The site on this target, an OmpH family outer membrane protein from a Marinimicrobia bacterium, poses a problem of mixed chemistry. Its helices set oily and aromatic side chains among acids, bases and glutamines, so a binder must cover the greasy parts without stranding polar groups that would otherwise be in water.

Target sequence: MKKLILTIFILNFSILFSQTQKIGYVNTQAIFAQNEDARLAHADVEKEAKRLQVEYENKAMALDSLMRDYQKLELMLTEDMKVERQKEMQTLNAELENFQMKYFGQPDGEIFLMLQERMAPINALMQSAIDKVAAENSYDYILDFSQGFILYKLDSHDLTQLVIDKMSRMSTEKTE

Starting design, a 67-residue minibinder: DDDDEENERYARLLRIVIRIALFFAKQRGGGAVKKVKKLAKLVKKKSKKKISFSELFFFFPMFRKAA

This is the structural model for those sequences.
């Protein structure tokens, strides 16, 4: 009698611990690739990066020109004149290095901060859409498979298109 | 066409950066020229077909350190 009651209790207790977790998947790179605001953010940053690249190129060409002029004239310069010219070249080289670090240095270069700022509201919208899709479809976890760390998943749990559709509707509501 | 022109611009910039690095390496001595030349050969080999601006800015600090 007592062993049968204990067995029934253990079986019911085991049922309580036998929950499965519902795991969904999204490809965040695919979401960003089709999102117009994300494309515009990258295009704006690319445009600014190309403008700064031209400025860097001009500075590099100026230093190269000064350096080549020095090499032509070196034999005609006194030691004091050589030191003065070398100081000028070192100053321009430092400016070139500082320019690179300021705008293009990782991770805090101004180009990368600009992208981060432009993408912040899009990331927030995507997270909100993911939260809504997960809640509406009773998912416990949503994993990002854009980086290749997930080697197998069921296609029926790929929520990428649902999130894209949700984001599109949420964006339309904001502009109405 | 625009990709070919852009790639040629970046190839020219790489040559300028290597030339600058060699100039300062020559002033330093101590095998710095050899280090810069070895790095330049490696970078040119890896960048034979297409040079992106991101690749250039990955390599530029390496040239400065070698020089």
């Amino acid at each position: 009698m007592k062993k049968l009651i204990l067995t029934i209790f253990i079986l019911n207790f085991s049922i309580l611990f036998s929950q499965t977790q519902k795991i969904g998947y999204v490809n965040t790179q695919a979401i960003f690739a089709q999102n117009e605001d994300a494309r515009l953010a990258h295009a704006d940053v690319e445009k600014e990066a190309k403008r700064l690249q031209v400025e860097y190129e001009n500075k590099a060409m100026a230093l190269d020109s000064l350096m080549r002029d020095y090499q032509k004239l070196e034999l005609m310069l006194t030691e004091d004149m050589k030191v003065e010219r070398q100081k000028e070249m070192q100053t321009l080289n430092a400016e070139l290095e500082n320019f690179q670090m300021k705008y293009f240095g990782q991770p805090d270069g101004e180009i990368f901060l600009m992208l981060q700022e432009r993408m912040a509201p899009i990331n927030a919208l995507m997270q909100s859409a993911i939260d809504k899709v997960a809640a509406e479809n009773s998912y416990d976890y949503i994993l990002d498979f854009s980086q290749g760390f997930i080697l197998y998943k069921l296609d029926s749990h790929d929520l990428t298109q649902l999130v894209i559709d949700k984001m599109s509707r949420m964006s339309t509501e904001k502009t109405e | 066409d625009d990709d070919d022109e852009e790639n040629e611009r970046y190839a020219r910039l790489l040559r300028i950066v290597i030339r600058i690095a060699l100039f300062f390496a020559k002033q330093r001595g101590g095998g710095a020229v050899k280090k810069v030349k070895k790095l330049a050969k490696l970078v040119k080999k890896k960048s034979k077909k297409k040079i992106s601006f991101s690749e250039l800015f990955f390599f530029f600090p390496m040239f400065r350190k070698a020089a």

All structures and effects on binding described here are computed, not measured. Every change is made to the binder, and each trial is compared with the parent, the best design so far. At the start, the binder's first helix runs along the target from Q53 to Q71 and reaches M89, while its third helix meets the target's Y56, Q100 and F104.

Q: In trial 1, what comes of F60I, P61G and R64F in the third helix?

A: Predicted affinity is much higher, and this becomes the parent. The binder's R64 hydrogen-bonded to target Y56 and Q100, whereas F64 lies against target L96 and E97. I60 keeps target Y56 but leaves Q100, which position 61 only grazes before and after. Covering a leucine with a ring may help, as may removing proline from a helix, but the three effects cannot be separated.

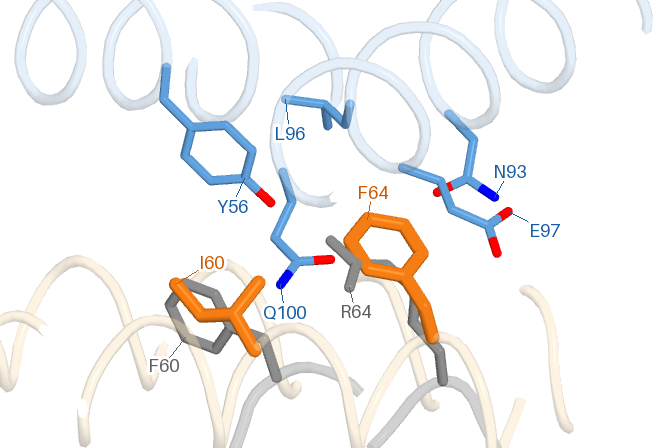
R64F and F60I near target Y56, L96, E97 and Q100, with old side chains gray, new ones orange and target residues blue. Each close-up shows one of several predicted models, with close polar atoms joined by dashes; some don't hold up in repeat predictions, and the text doesn't count them.

Q: How does trial 2 fare with V17M, S54M and F58Y?

A: Predicted affinity is about the same, so the parent stays. In the first helix, M17 reaches target Y56, which valine only brushed. M54 retains target F112 but loses the serine's hydrogen bond to the Q106 backbone region or side chain, and position 58 remains peripheral. Small gains and losses may cancel.

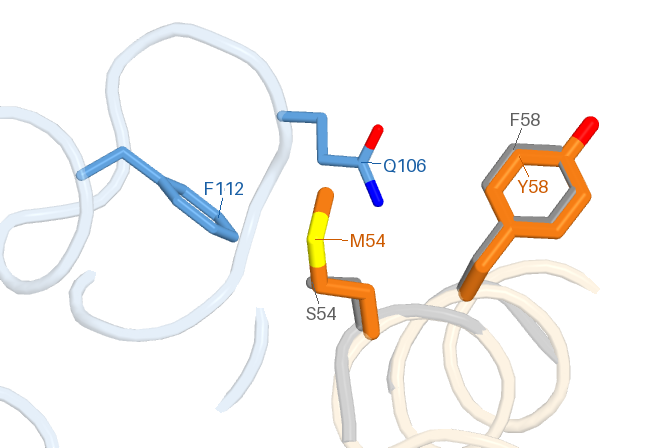
S54M and F58Y beside target Q106 and F112.

Q: What do R9F, L13F and F23L do in trial 3?

A: They leave predicted affinity much lower. The parent's R9 forms a salt bridge with target E57, L13 rests on target Y56 and E57, and F23 spans target M67, Y70, Q71 and M89. The variant cannot be placed reliably, so its contacts offer no explanation.

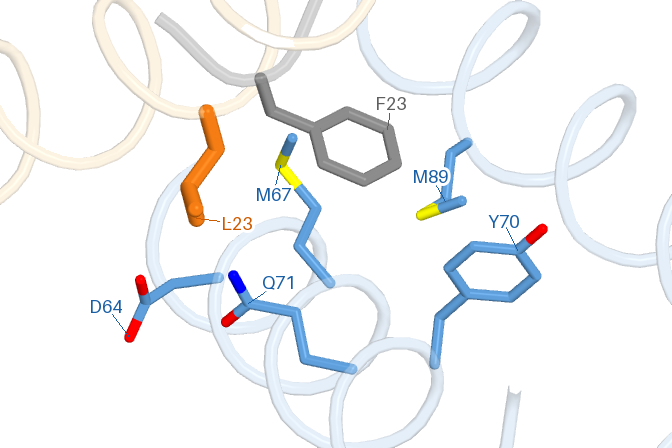
F23L with target M67, Y70, Q71 and M89.

Q: Trial 4 makes I16H, V17W and R19F. What follows?

A: Again predicted affinity is far lower, with no dependable model of the complex. The parent's I16 covers target A60 and D64, and R19 pairs with that aspartate. Three rings so close together might crowd the first helix's binding face, but that is conjecture.

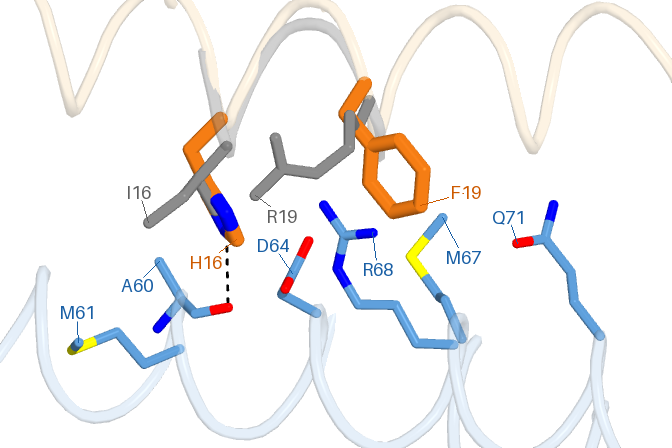
R19F and I16H near target A60, D64 and R68.

Q: What about D1S, E8A and F64Q in trial 5?

A: There is no real change in predicted affinity, and the parent is kept. Binder positions 1 and 8 make no lasting contact. Q64 gives up target L96 but hydrogen-bonds to Y56 and Q100, suggesting that this spot accepts either polar bonding or hydrophobic cover.

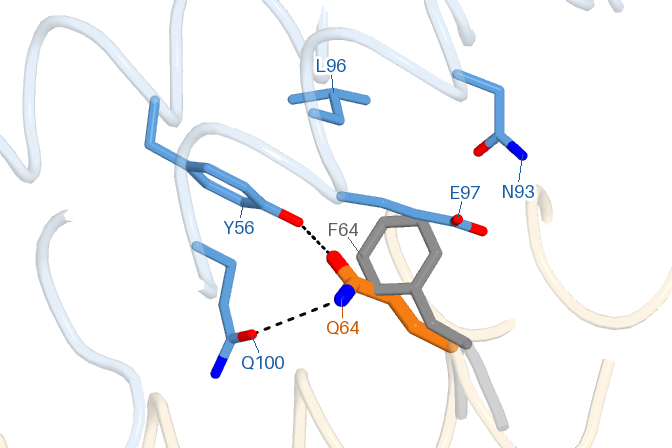
F64Q among target Y56, L96, E97 and Q100.

Q: Where do I16F, F23Y and F57L lead in trial 6?

A: To much lower predicted affinity. F16 adds target M61, but Y23 loses target Y70 and Q71. The parent's F57 lies against target Q53, Y56 and F104, with a backbone hydrogen bond to Q100; L57 keeps only F104. Thinner contact from both helices is a plausible cause.

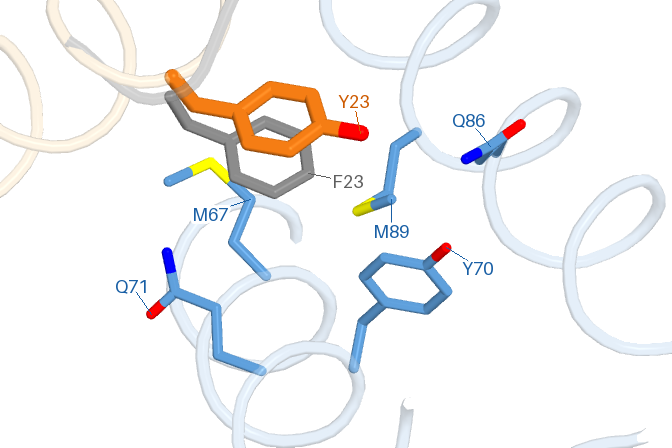
F23Y beside target M67, Y70, Q71 and M89.

Q: In trial 7, what is the effect of L13R, F57L and G61Q?

A: Predicted affinity ends up far lower. R13 gains a salt bridge to target E57, and Q61 merely skims the surface. Both R13 and L57 lose touch with target Y56, and new charge pairs apparently cannot make up for uncovering that ring.

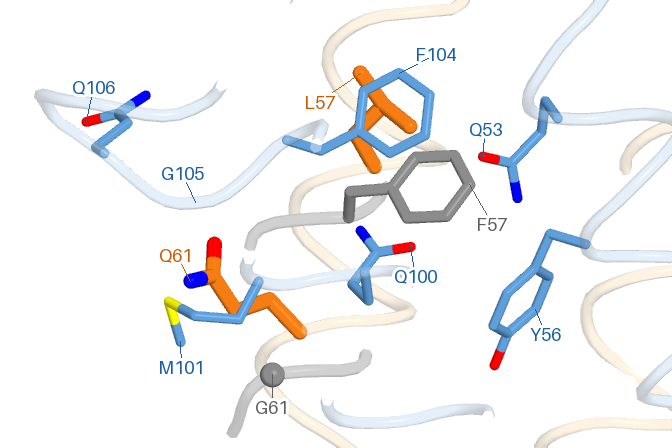
F57L and G61Q near target Q53, Y56, Q100 and F104.

Q: How do R9Y, F23V and F64W perform in trial 8?

A: The variant has much lower predicted affinity. Y9 replaces the salt bridge to target E57 with a hydrogen bond, although the binder's R12 now pairs with that acid. V23 reaches only target M67, while W64 adds target N93. The losses at 9 and 23 are possible causes, though tryptophan is not cleared.

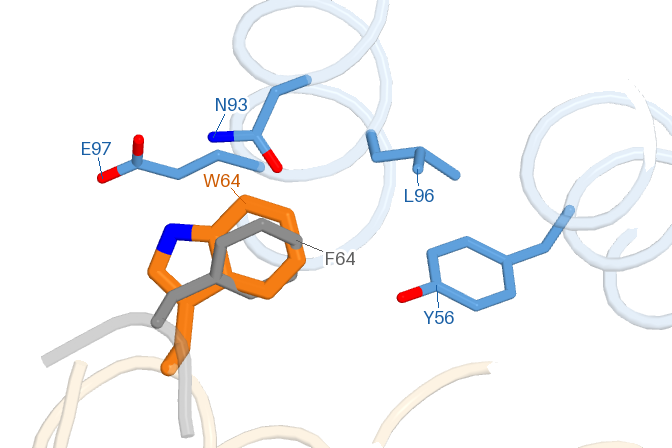
F64W with target Y56, N93, L96 and E97.

Q: And R19I, F58L and F64W in trial 9?

A: Predicted affinity is far lower, and the binder's placement is too uncertain to interpret. Isoleucine cannot form R19's salt bridge to target D64, and F58 had little contact to lose. W64 has now appeared in two weaker predictions, though never alone.

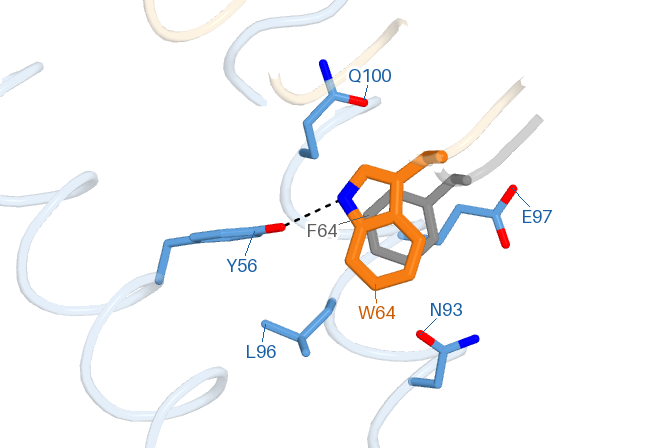
F64W near target Y56, L96, E97 and Q100.

Q: What happens in trial 10, with I20V, F57L and F64Y?

A: Predicted affinity is lower. The shorter V20 holds target L63 but loses M67, and L57 again retains only target F104. Y64 adds a hydrogen bond to target Y56, which seems not to repay the missing hydrophobic contact.

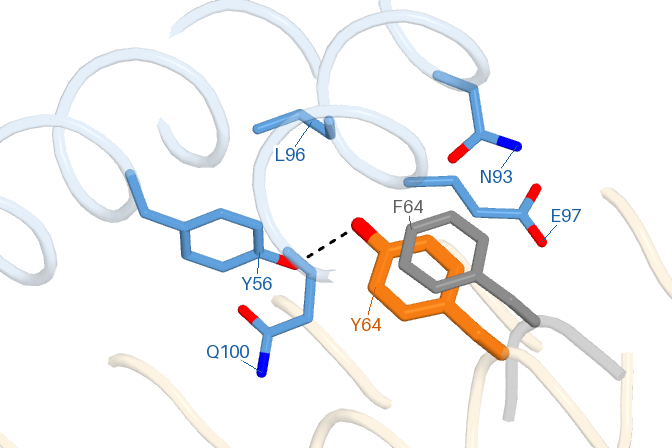
F64Y beside target Y56, L96 and E97.

Q: Trial 11 brings I16R, K50P and F64Q. With what result?

A: Predicted affinity holds about level, and the parent stays. R16 still covers target A60, extends to M61 and forms a salt bridge with D64; its long carbon stem may stand in for isoleucine. Binder position 50 sits in a loop without lasting contact, and Q64 again bonds to target Y56.

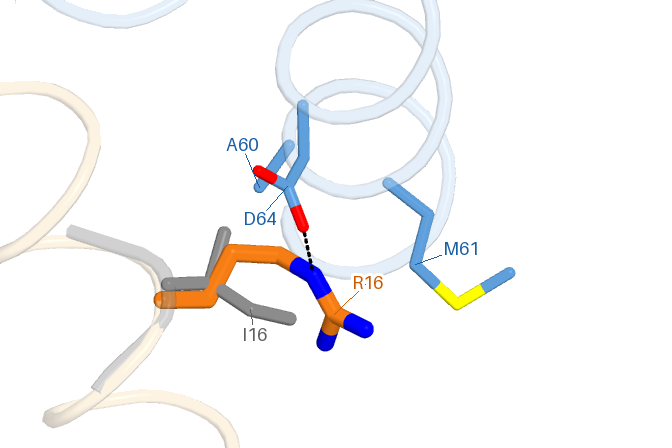
I16R with target A60, M61 and D64.

Q: What does trial 12 yield with I20Y, F24Y and F64Q?

A: A much lower predicted affinity. Y20 keeps target L63 and M67 and extends to N93, while Y24 loses the hold that F24 had on target M89, Q90 and N93. Q64, tolerated earlier, now touches only target E97. The bulky Y20 may displace its neighbour.

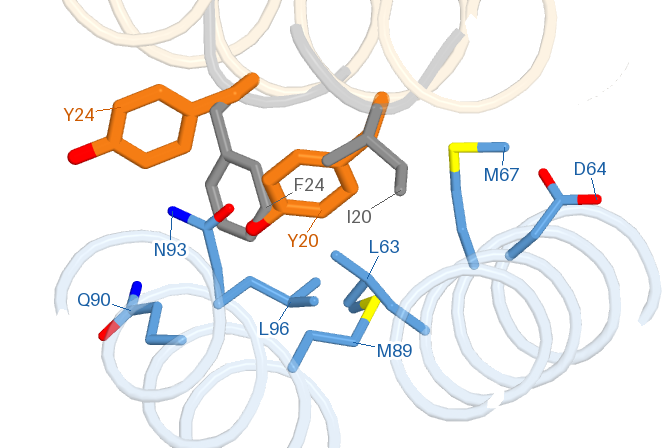
I20Y and F24Y near target L63, M67, M89 and N93.

Q: How do F23I, F53L and F58W compare in trial 13?

A: Predicted affinity is essentially unchanged, so none is kept. I23 touches only target M67, L53 exchanges target F104 for K50, and W58 settles against target Q106. Either the third helix compensates, or the ring at binder position 23 is less necessary than its broad contact suggests.

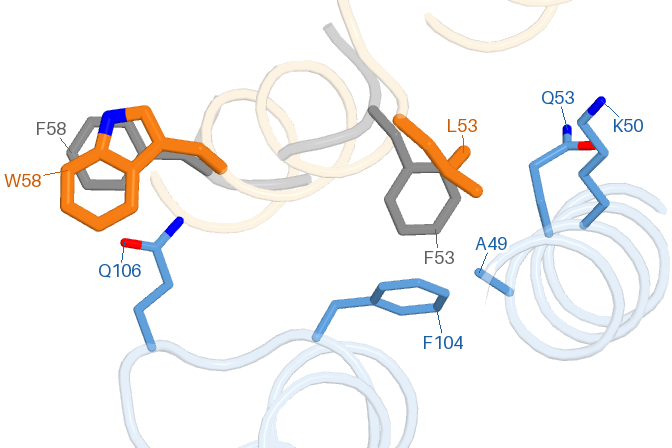
F53L and F58W near target A49, K50, F104 and Q106.

Q: In trial 14, what comes of F23I, I60L and F64L?

A: This time predicted affinity is much lower. I23 again reaches only target M67, while L60 keeps target Y56 and L64 keeps L96 and E97. The binder's S54 slips from target Q106 and F112, but it also did so in neutral trials. The contacts do not explain so large a drop.

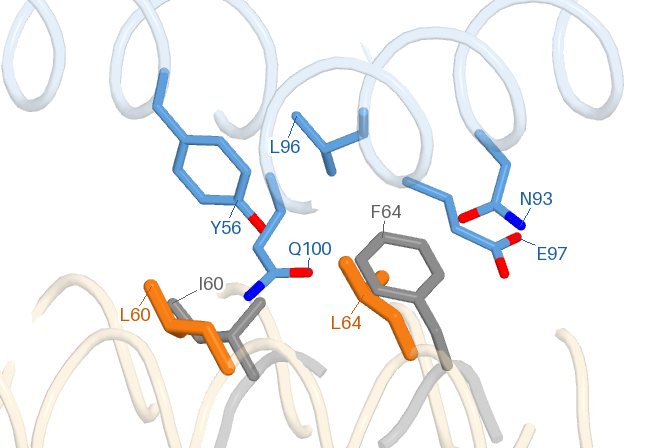
F64L and I60L beside target Y56, L96 and E97.

Q: What do L13Q, I16V and F64Q bring in trial 15?

A: Lower predicted affinity. Q13 stays against target Y56 and E57 and adds a hydrogen bond to Q53, V16 keeps isoleucine's partners, and Q64 bonds to target Y56. Since Q64 can be tolerated, reduced hydrophobic burial at 13 or 16 is the likelier cost.

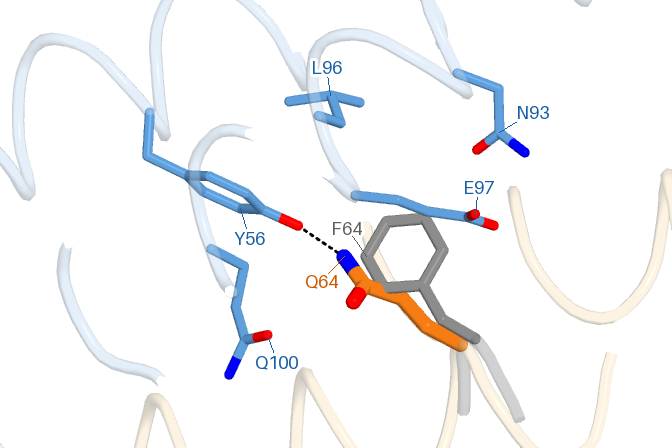
F64Q near target Y56, E97 and Q100.

Q: Trial 16 makes Y10N, F57Y and I60V. How does it fare?

A: Predicted affinity barely moves, and the parent remains. N10 hydrogen-bonds to target Q53, and V60 still meets target Y56. Unlike leucine, Y57 preserves all of phenylalanine's contacts, which suggests that the ring is what matters here.

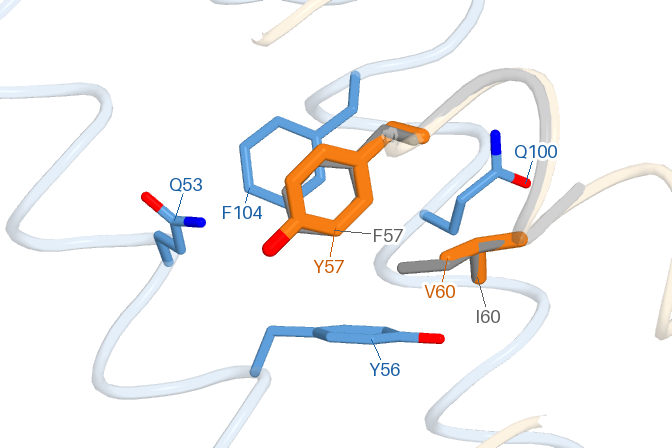
F57Y and I60V with target Q53, Y56, Q100 and F104.

Q: What follows from R19D, I20Q and F24Y in trial 17?

A: Predicted affinity is comparable to that of the parent, which stays. D19 turns the salt bridge with target D64 into a meeting of two acids, but removes a positive charge near target R68. Q20 keeps target L63 and M67 and bonds to the A60 backbone, while Y24 holds only target N93. Evidently neither the salt bridge nor F24 is indispensable in the prediction.

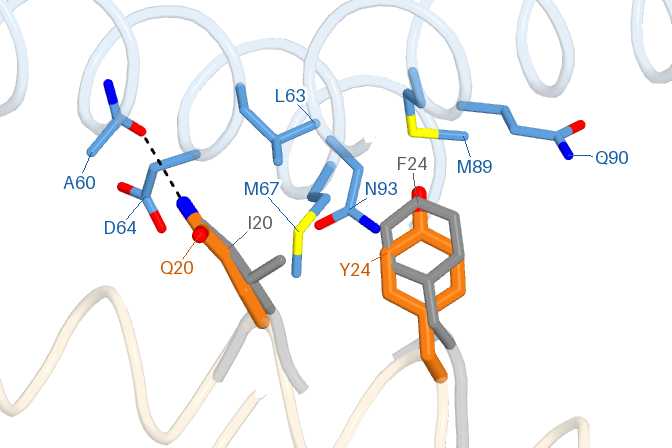
I20Q and F24Y near target A60, L63, M67 and N93.

Q: In trial 18, what do A11V, F53I and S54M do?

A: Predicted affinity is higher, making this the new parent. V11 has no lasting target contact. I53 leaves target F104 and adds K50, while M54 gives up the bond to target Q106 and spreads across F104, I111 and F112. Beside F53 in trial 2, methionine reached only F112, so the smaller isoleucine may open this hydrophobic patch to it. The binder's E6 also pairs with target K50, though near the acidic E46.

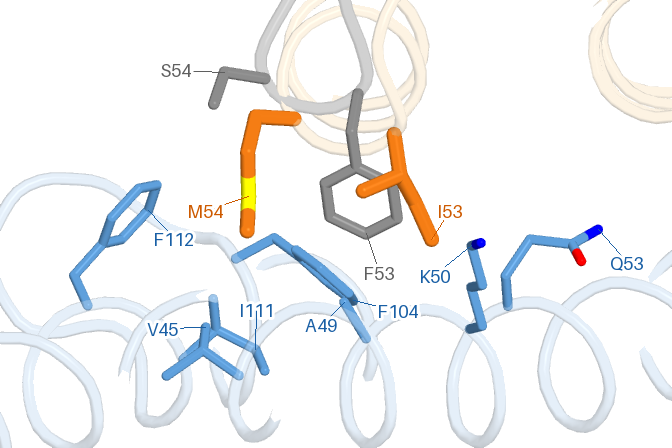
F53I and S54M among target A49, K50, F104, I111 and F112.

This is the best design overall, with much higher predicted affinity than the start and a confidently modelled interface. It carries A11V, F53I, S54M, F60I, P61G and R64F.

Final design: DDDDEENERYVRLLRIVIRIALFFAKQRGGGAVKKVKKLAKLVKKKSKKKISIMELFFFIGMFFKAA

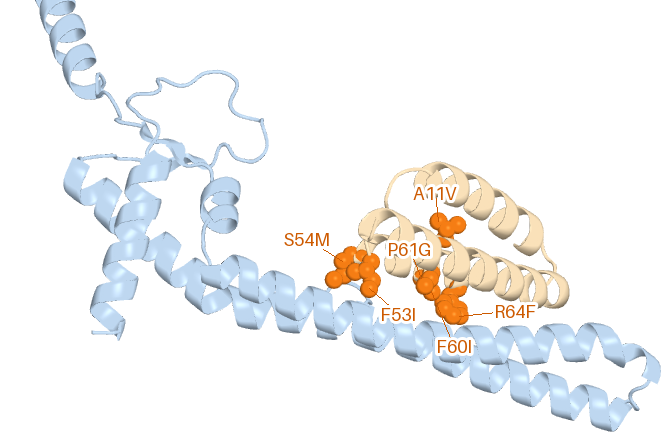
The final complex, with the target pale blue, the binder pale orange and side chains that differ from the start as orange spheres.

Q: What does this target want from a binder?

A: The predictions favor hydrophobic cover from both helices, although the changes came in groups and individual preferences remain inferences. Around target Y56, they favor leucine at binder position 13, an aromatic ring at 57, and isoleucine or valine at 60. Isoleucine at 53 with methionine at 54 suits the stretch from target A49 to the F104, I111 and F112 patch. At 64, phenylalanine covers target L96, and glutamine can substitute.

Along the first helix, the best design has I16 and I20 over target A60, L63 and M67, with F23 and F24 reaching toward target Y70 and M89. Arginine at 16 and glutamine at 20 can be tolerated. Binder R9, R12 and R19 complement the target's acidic E57 and D64, but extra salt bridges alone do not signal a better prediction.

The predictions argue against leucine at 57, rings at 9, 16 or 20, replacing L13, and tryptophan at 64, all of which appeared only in designs with lower predicted affinity. Replacing F23 is risky too, having been tolerated only once.